# Designing a nanobody against YtxJ

The target is the bacillithiol system redox-active protein YtxJ from Acidobacteriota, or possibly one domain of it: MPAEFKYLDTIEDFEELLEVSDERPVTVYKHSSTCGISAHLMEEMMAVDGKVNVVVVQRSRELSDHIARRSGIRHQSPQAFVFSGRKVRYQASHYAIDPSEINKNLKK

The starting binder is a 118-residue nanobody: EVQLQESGGGLVQAGGSLRLSCAASGSIPSNSLMGWYRQAPGKQREVVAVIDSGGNAAFVDSVKGRFTISRDNAKNTVYLQMNSLKPEDTAVYYCNVMESFRSGGGEWGKGTLVTVSS

In silico complex, binder last:
Amino acid sequence: MPAEFKYLDTIEDFEELLEVSDERPVTVYKHSSTCGISAHLMEEMMAVDGKVNVVVVQRSRELSDHIARRSGIRHQSPQAFVFSGRKVRYQASHYAIDPSEINKNLKK
Amino acid sequence: EVQLQESGGGLVQAGGSLRLSCAASGSIPSNSLMGWYRQAPGKQREVVAVIDSGGNAAFVDSVKGRFTISRDNAKNTVYLQMNSLKPEDTAVYYCNVMESFRSGGGEWGKGTLVTVSS
Repeated sequence: MPAEFKYLDTIEDFEELLEVSDERPVTVYKHSSTCGISAHLMEEMMAVDGKVNVVVVQRSRELSDHIARRSGIRHQSPQAFVFSGRKVRYQASHYAIDPSEINKNLKK
Repeated sequence: EVQLQESGGGLVQAGGSLRLSCAASGSIPSNSLMGWYRQAPGKQREVVAVIDSGGNAAFVDSVKGRFTISRDNAKNTVYLQMNSLKPEDTAVYYCNVMESFRSGGGEWGKGTLVTVSS
């Protein structure tokens, strides 16, 4: 299934996305327009199935910080998560991000 | 309200070039990502290219080296330059200013048809 990128802008939007994760896993991708590897990882994320909820750190810094607090995982960028049942099912940063692993975690 | 108007599609011979434009009217948040998707007959819509506010671009593998994407922030316009076109590039092309999670299917334009003949 081709990737479709959606924008995740506010803490409220993220908390509603976590509610959706009770019914199906959701993908969150933190992107940085000033990080040298972010364009490469954005291309990799095109192989993720379905919706990719993108946080642009420079646009939504408060949300980026909230995700770190809510997940208990230190902020990095680029950084990818799969949430299910409001909990982290998969997390990776930088070159450890792997769309095939994300897709496996979307199917569990 | 953001409205999107794609233009620049048409019929072109294989090996040819087209330049697509997407003008957005209305307010676009700073640091927005903009991009192009396409839908070929009988296929699902797929991402083609994305560009961030810093000018960093990402492309699906099938178009790398042939397509480029640029944006003019003053005009709220994104461009897709398509070179070395192949019949496989035949599709309706849609631009997108990435919509919020809440908008569901988002704000898709009507698209612009690109037909590449062999």

The site centers on the target strand from A3 to L8. One helix presents D13, E16 and L17, another presents M42, E43 and M46, and H31, V54 and V56 lie on further strands. Numbering is sequential along each chain, not by an antibody scheme.

All structures and outcomes here are computed, and none is confirmed by experiment. Each design makes one substitution in the running best, which at first is the starting nanobody.

## CDR3 and CDR2 at the target's helices

After F101S, does binding go down? Yes, it is predicted to go down. In CDR3, F101 packs against target L8, D13, E16 and L17 and shares a backbone hydrogen bond with Y7. Serine keeps none of this and only grazes the target, suggesting that the site needs a larger, nonpolar side chain.

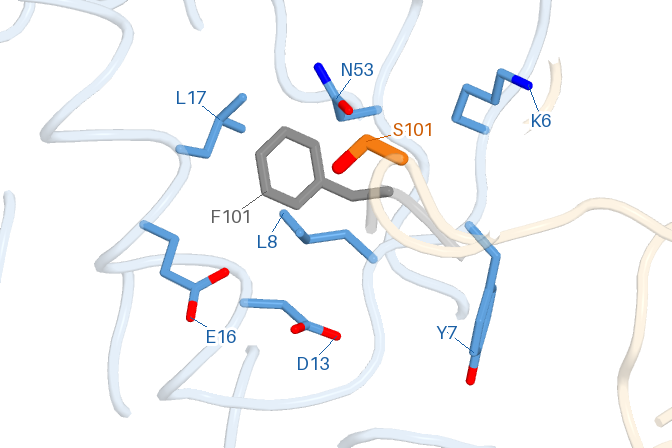
F101S near target Y7, L8, D13, E16 and L17, with the old side chain gray, the new one orange and target residues blue. Here and below, any dashes link polar atoms that lie close in one sampled model; the description keeps to bonds found in a majority of the models.

Does A57V damage the interface? Yes, predicted binding suffers. CDR2 residue 57 only brushes the target's helix, at A39 and E43 as alanine and at A39 and M42 as valine. Binder P29 also loses target R59, but these small changes offer no clear explanation.

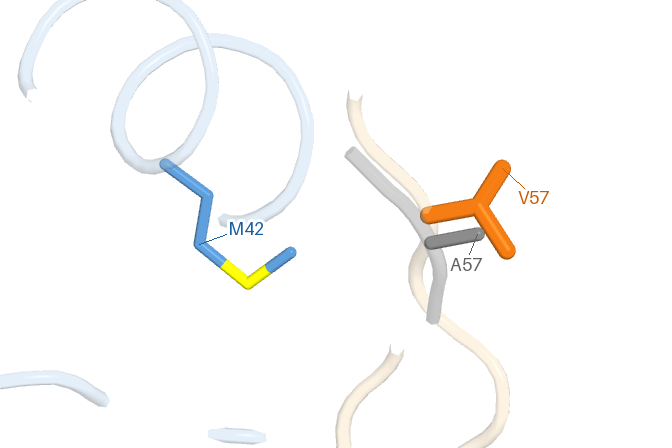
A57V beside target M42.

Would D52P hurt the binder's grip? Yes, the predicted grip is far weaker. In CDR2, D52 hydrogen-bonds to target H31 and rests against S33, whereas proline makes no stable contact. The pose shifts, and framework Y37 loses target E4 and F5. Both the missing polar group and proline's constrained backbone may contribute.

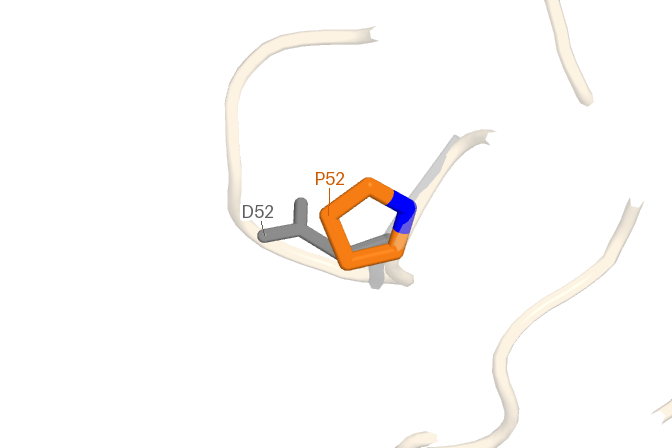
D52P, with the old binder laid onto the new pose and no target residue near enough to draw.

## CDR1 against the target's strands

What is the verdict on L33I? It is unfavorable, with weaker predicted binding. In CDR1, L33 packs against target V56, while isoleucine barely reaches V54 and V56. Branching closer to the backbone probably suits this surface less well.

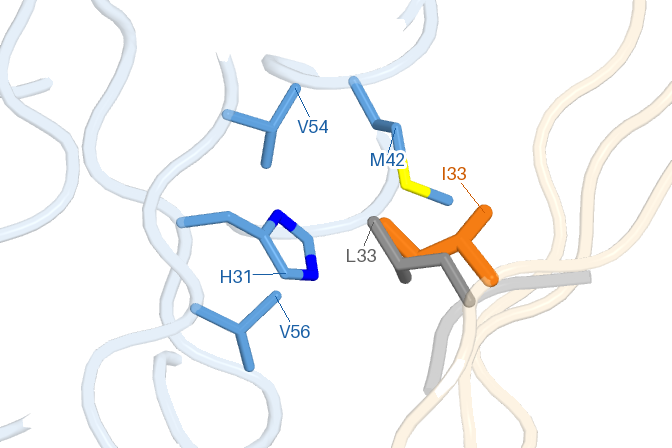
L33I among target H31, M42, V54 and V56.

After L33F, does binding go down? No, it is predicted to go up, and this design becomes the running best. Phenylalanine trades target V56 for F5, H31 and V54, while binder N31 picks up V56 and binder P29 moves from R59 to Y7. Although framework Y37 loses target E4 and F5, the broad ring seems to fill this largely hydrophobic patch better.

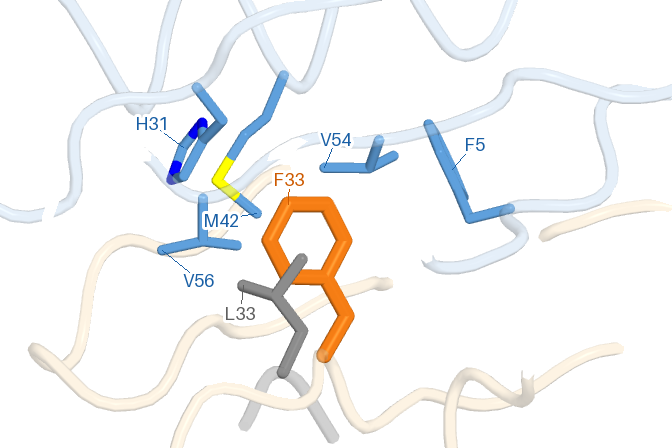
L33F among target F5, H31, M42, V54 and V56.

## CDR3 along the Y7 strand

Does F101V damage the interface? Yes, predicted binding suffers. Valine keeps the backbone bond to target Y7 and packs against K6, L8 and D13, but no longer against E16 or L17. Being nonpolar is apparently not enough without the ring's reach.

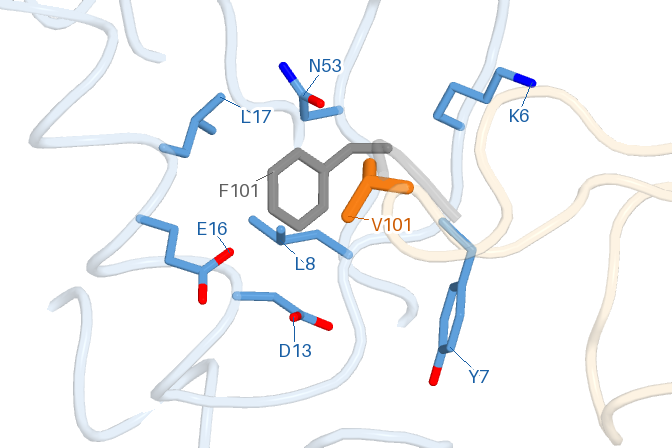
F101V near target K6, Y7, L8, D13, E16 and L17.

Would S100D hurt the grip? No, it is predicted to improve it, so the running best now carries both L33F and S100D. Serine only skims target K6 and Y7, whereas aspartate packs against Y7, and binder S103 gains hydrogen bonds to target K6 and K51. A better-seated loop may outweigh the new negative charge near target D13.

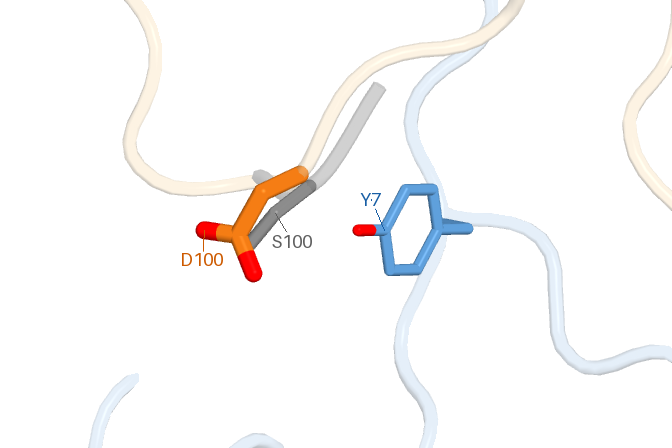
S100D beside target Y7.

What is the verdict on R102I? It is strongly unfavorable, with far weaker predicted binding. R102 forms salt bridges with target D13 and E16, and with isoleucine the binder finds no reliable placement. This acidic helix face probably needs a positive partner.

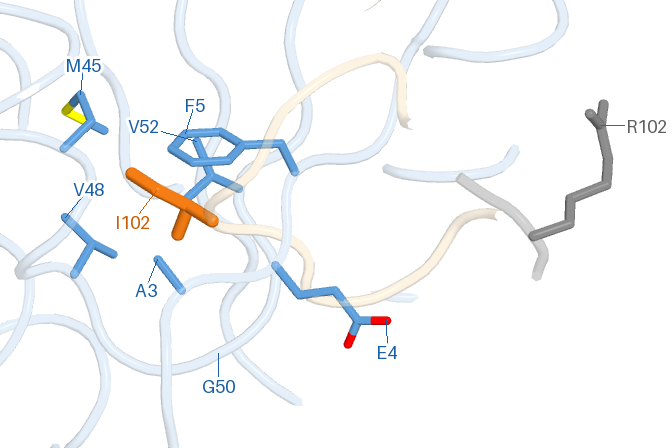
R102I laid onto the earlier pose, with target A3, E4, F5, M45 and V52 among the residues drawn.

After F101Y, does binding go down? Yes, it is predicted to fall. Tyrosine keeps target Y7, L8 and D13 and gains a hydrogen bond to E16, but loses the packing against E16 and L17. Serine and valine lose it too, which suggests that phenylalanine's unadorned ring matters for its fit against that helix.

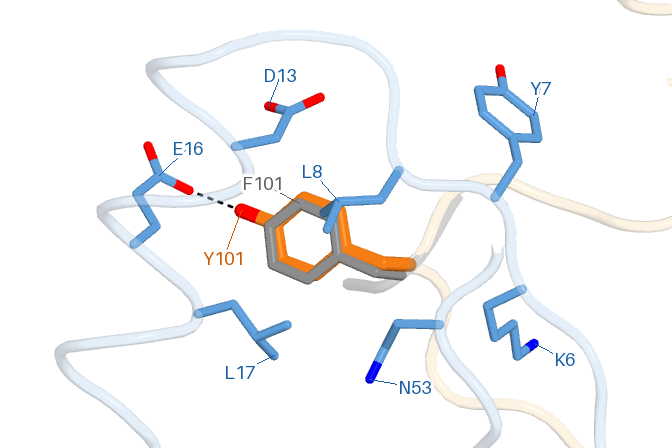
F101Y near target Y7, L8, D13, E16 and L17.

## CDR1 and CDR2 around target H31

Does F33H damage the interface? Yes, predicted binding suffers badly. In the running best, F33 nestles among target F5, H31, M42 and V54, but the histidine design has no dependable pose. A smaller, polar ring is probably a poor match for these mostly greasy neighbors.

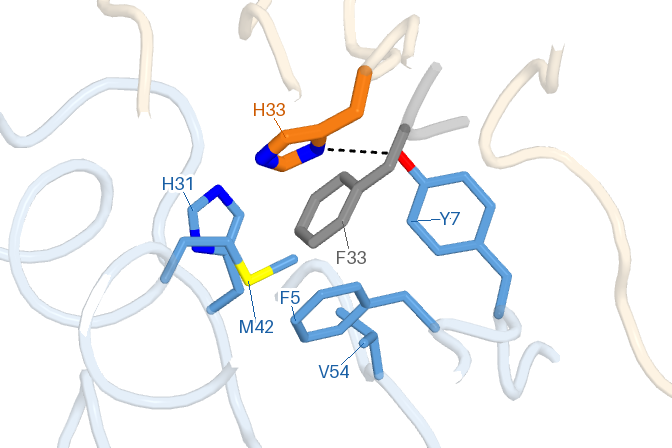
F33H among target F5, Y7, H31, M42 and V54.

Would I51V hurt the grip? No, predicted binding holds steady, and the running best stays as it is. Either residue at this CDR2 position only grazes target M42, so trimming a methyl group changes little.

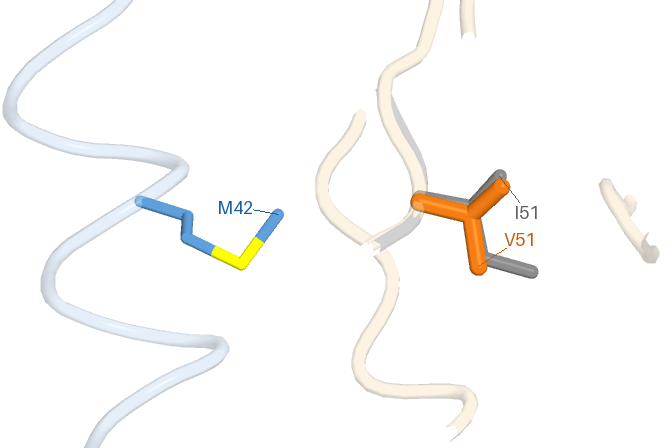
I51V beside target M42.

What is the verdict on N31E? It is neutral, with no real predicted change, and the substitution is not kept. In CDR1, glutamate packs against target V56 and R59 just as asparagine does. Opposite charges might be expected to pair, but no salt bridge to R59 appears.

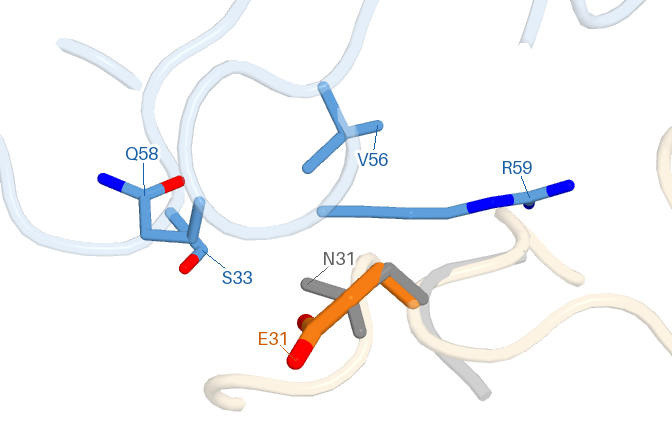
N31E near target S33, V56, Q58 and R59.

After D52G, does binding go down? Yes, it is predicted to drop sharply. D52 now packs against target M42 as well as hydrogen-bonding to H31, and glycine leaves the binding mode uncertain. Like proline, it removes the carboxylate and changes backbone flexibility, so the two effects cannot be separated.

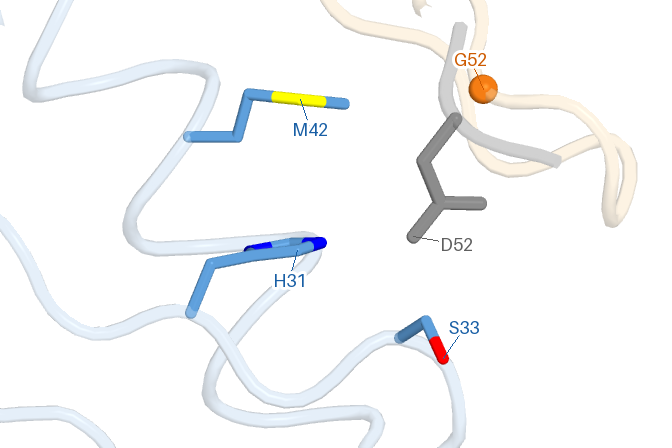
D52G near target H31, S33 and M42.

## The length of CDR3

Does R102P damage the interface? Yes, predicted binding suffers severely, and no convincing pose emerges. Proline, like isoleucine, cannot replace the salt bridges to target D13 and E16. It may also distort the loop, but lost charge is what both substitutions share.

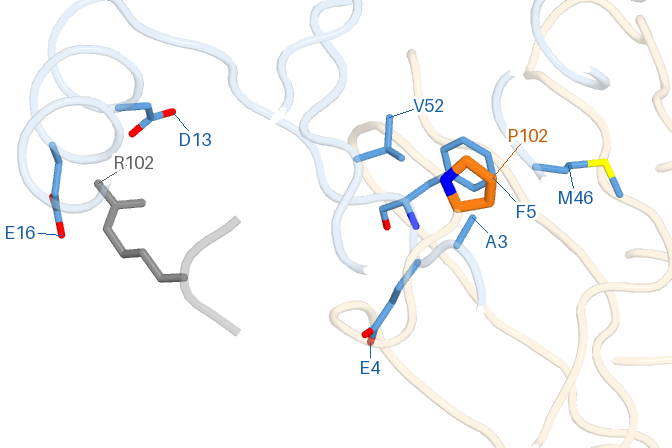
R102P laid onto the earlier pose, with target E4, F5, D13 and E16 among the residues drawn.

Would D100F hurt the grip? Yes, the predicted grip is much weaker. Phenylalanine still packs against target Y7 and removes the like charge near D13, yet binder S103 loses its bonds to target K6 and K51. The loop may prefer a small polar residue here, though the contacts do not explain so large a drop.

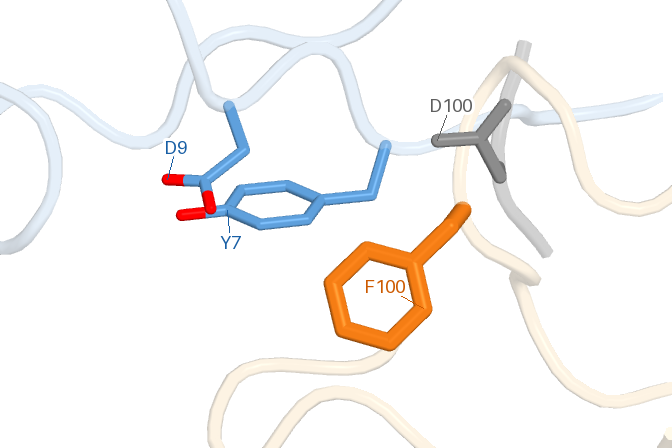
D100F beside target Y7 and D9.

What is the verdict on E99I? It is neutral, with predicted binding about level, and E99 stays. Both residues hydrogen-bond to target Y7 through the backbone, which needs no particular side chain. Binder D100 loses its packing on Y7 and S103 again loses both its bonds, so those contacts alone seem not to decide the outcome.

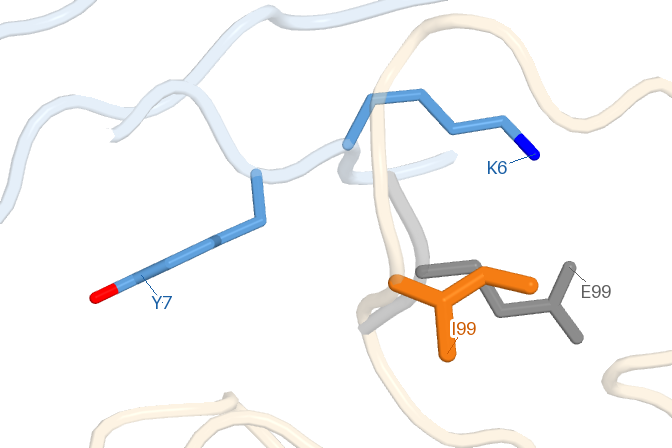
E99I beside target K6 and Y7.

After G105A, does binding go down? No, it is predicted to stay level, and the running best is unchanged. Glycine lightly touches target E4 and K6, and alanine only E4. Binder F101 gains a backbone hydrogen bond to target K51, to no evident benefit.

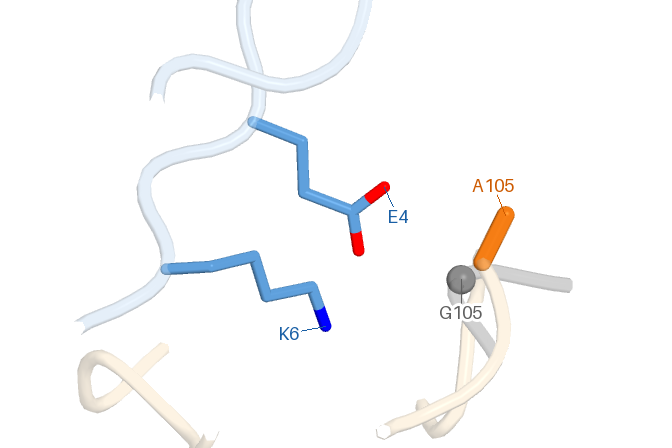
G105A near target E4 and K6.

## CDR2 and CDR1 at the sides of the site

Does A58P damage the interface? Yes, predicted binding suffers heavily. In CDR2, A58 lies against target M42 and E43, and with proline the complex cannot be modeled with confidence. Proline lacks a backbone NH and may bend the segment that faces this helix.

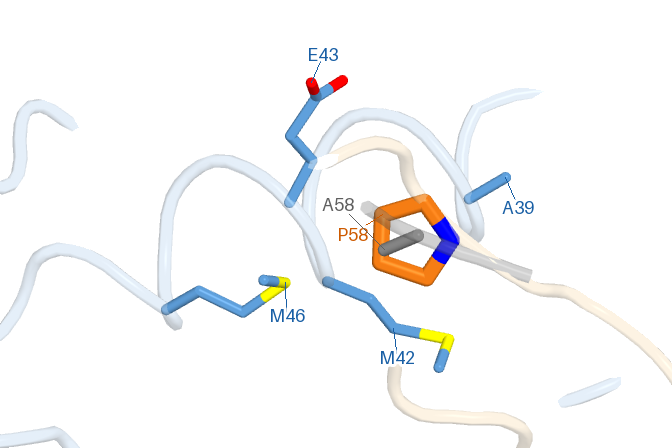
A58P laid onto the earlier pose, near target A39, M42, E43 and M46.

Would N31R hurt the grip? Yes, it is predicted to weaken it greatly. Arginine trades target V56 for Y7 and gains a salt bridge to D9, but puts a positive charge beside R59. Binder F33 also loses target H31, and binder V50 loses M42. Since glutamate is tolerated, repulsion and disturbed packing are plausible causes.

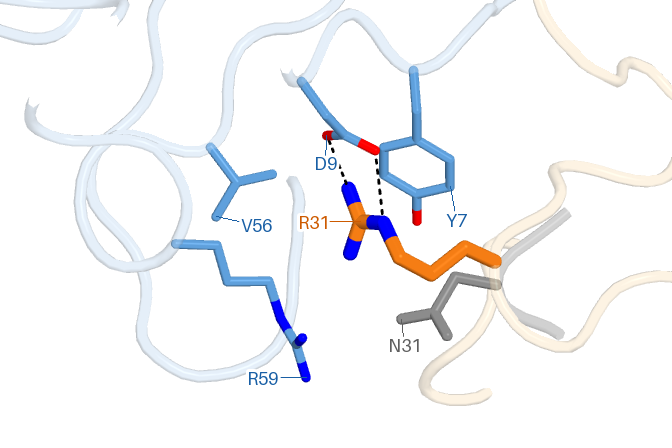
N31R, with the old binder laid onto the new pose, near target Y7, D9, V56 and R59.

## The whole interface

The best design overall carries L33F and S100D, and is predicted to bind far better than the start, with a confidently modeled interface: EVQLQESGGGLVQAGGSLRLSCAASGSIPSNSFMGWYRQAPGKQREVVAVIDSGGNAAFVDSVKGRFTISRDNAKNTVYLQMNSLKPEDTAVYYCNVMEDFRSGGGEWGKGTLVTVSS

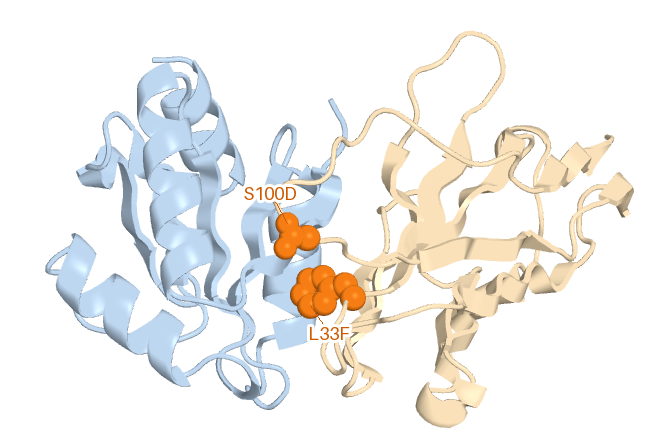
The final complex, with the target pale blue, the binder pale orange and side chains that differ from the start as orange spheres.

The predictions favor phenylalanine at two binder positions: 33, among target F5, H31, M42 and V54, and 101, against target L8, D13, E16 and L17. They also favor arginine at 102 for the acidic helix face, aspartate at 52 for target H31, and aspartate at 100 beside target Y7, whose backbone pairs with binder residues 99 and 101. Alanine is preferred to the alternatives tried at 57 and 58. Binder positions 51, 99 and 105 tolerate the substitutions tried, as does 31 with glutamate.

The predictions argue against smaller or more polar residues at either phenylalanine site, loss of the charge at 102, a bulky ring at 100, arginine at 31, glycine at 52, and proline at 52, 58 or 102. On this target, a new hydrogen bond or salt bridge appears to be a poor trade when it costs good packing.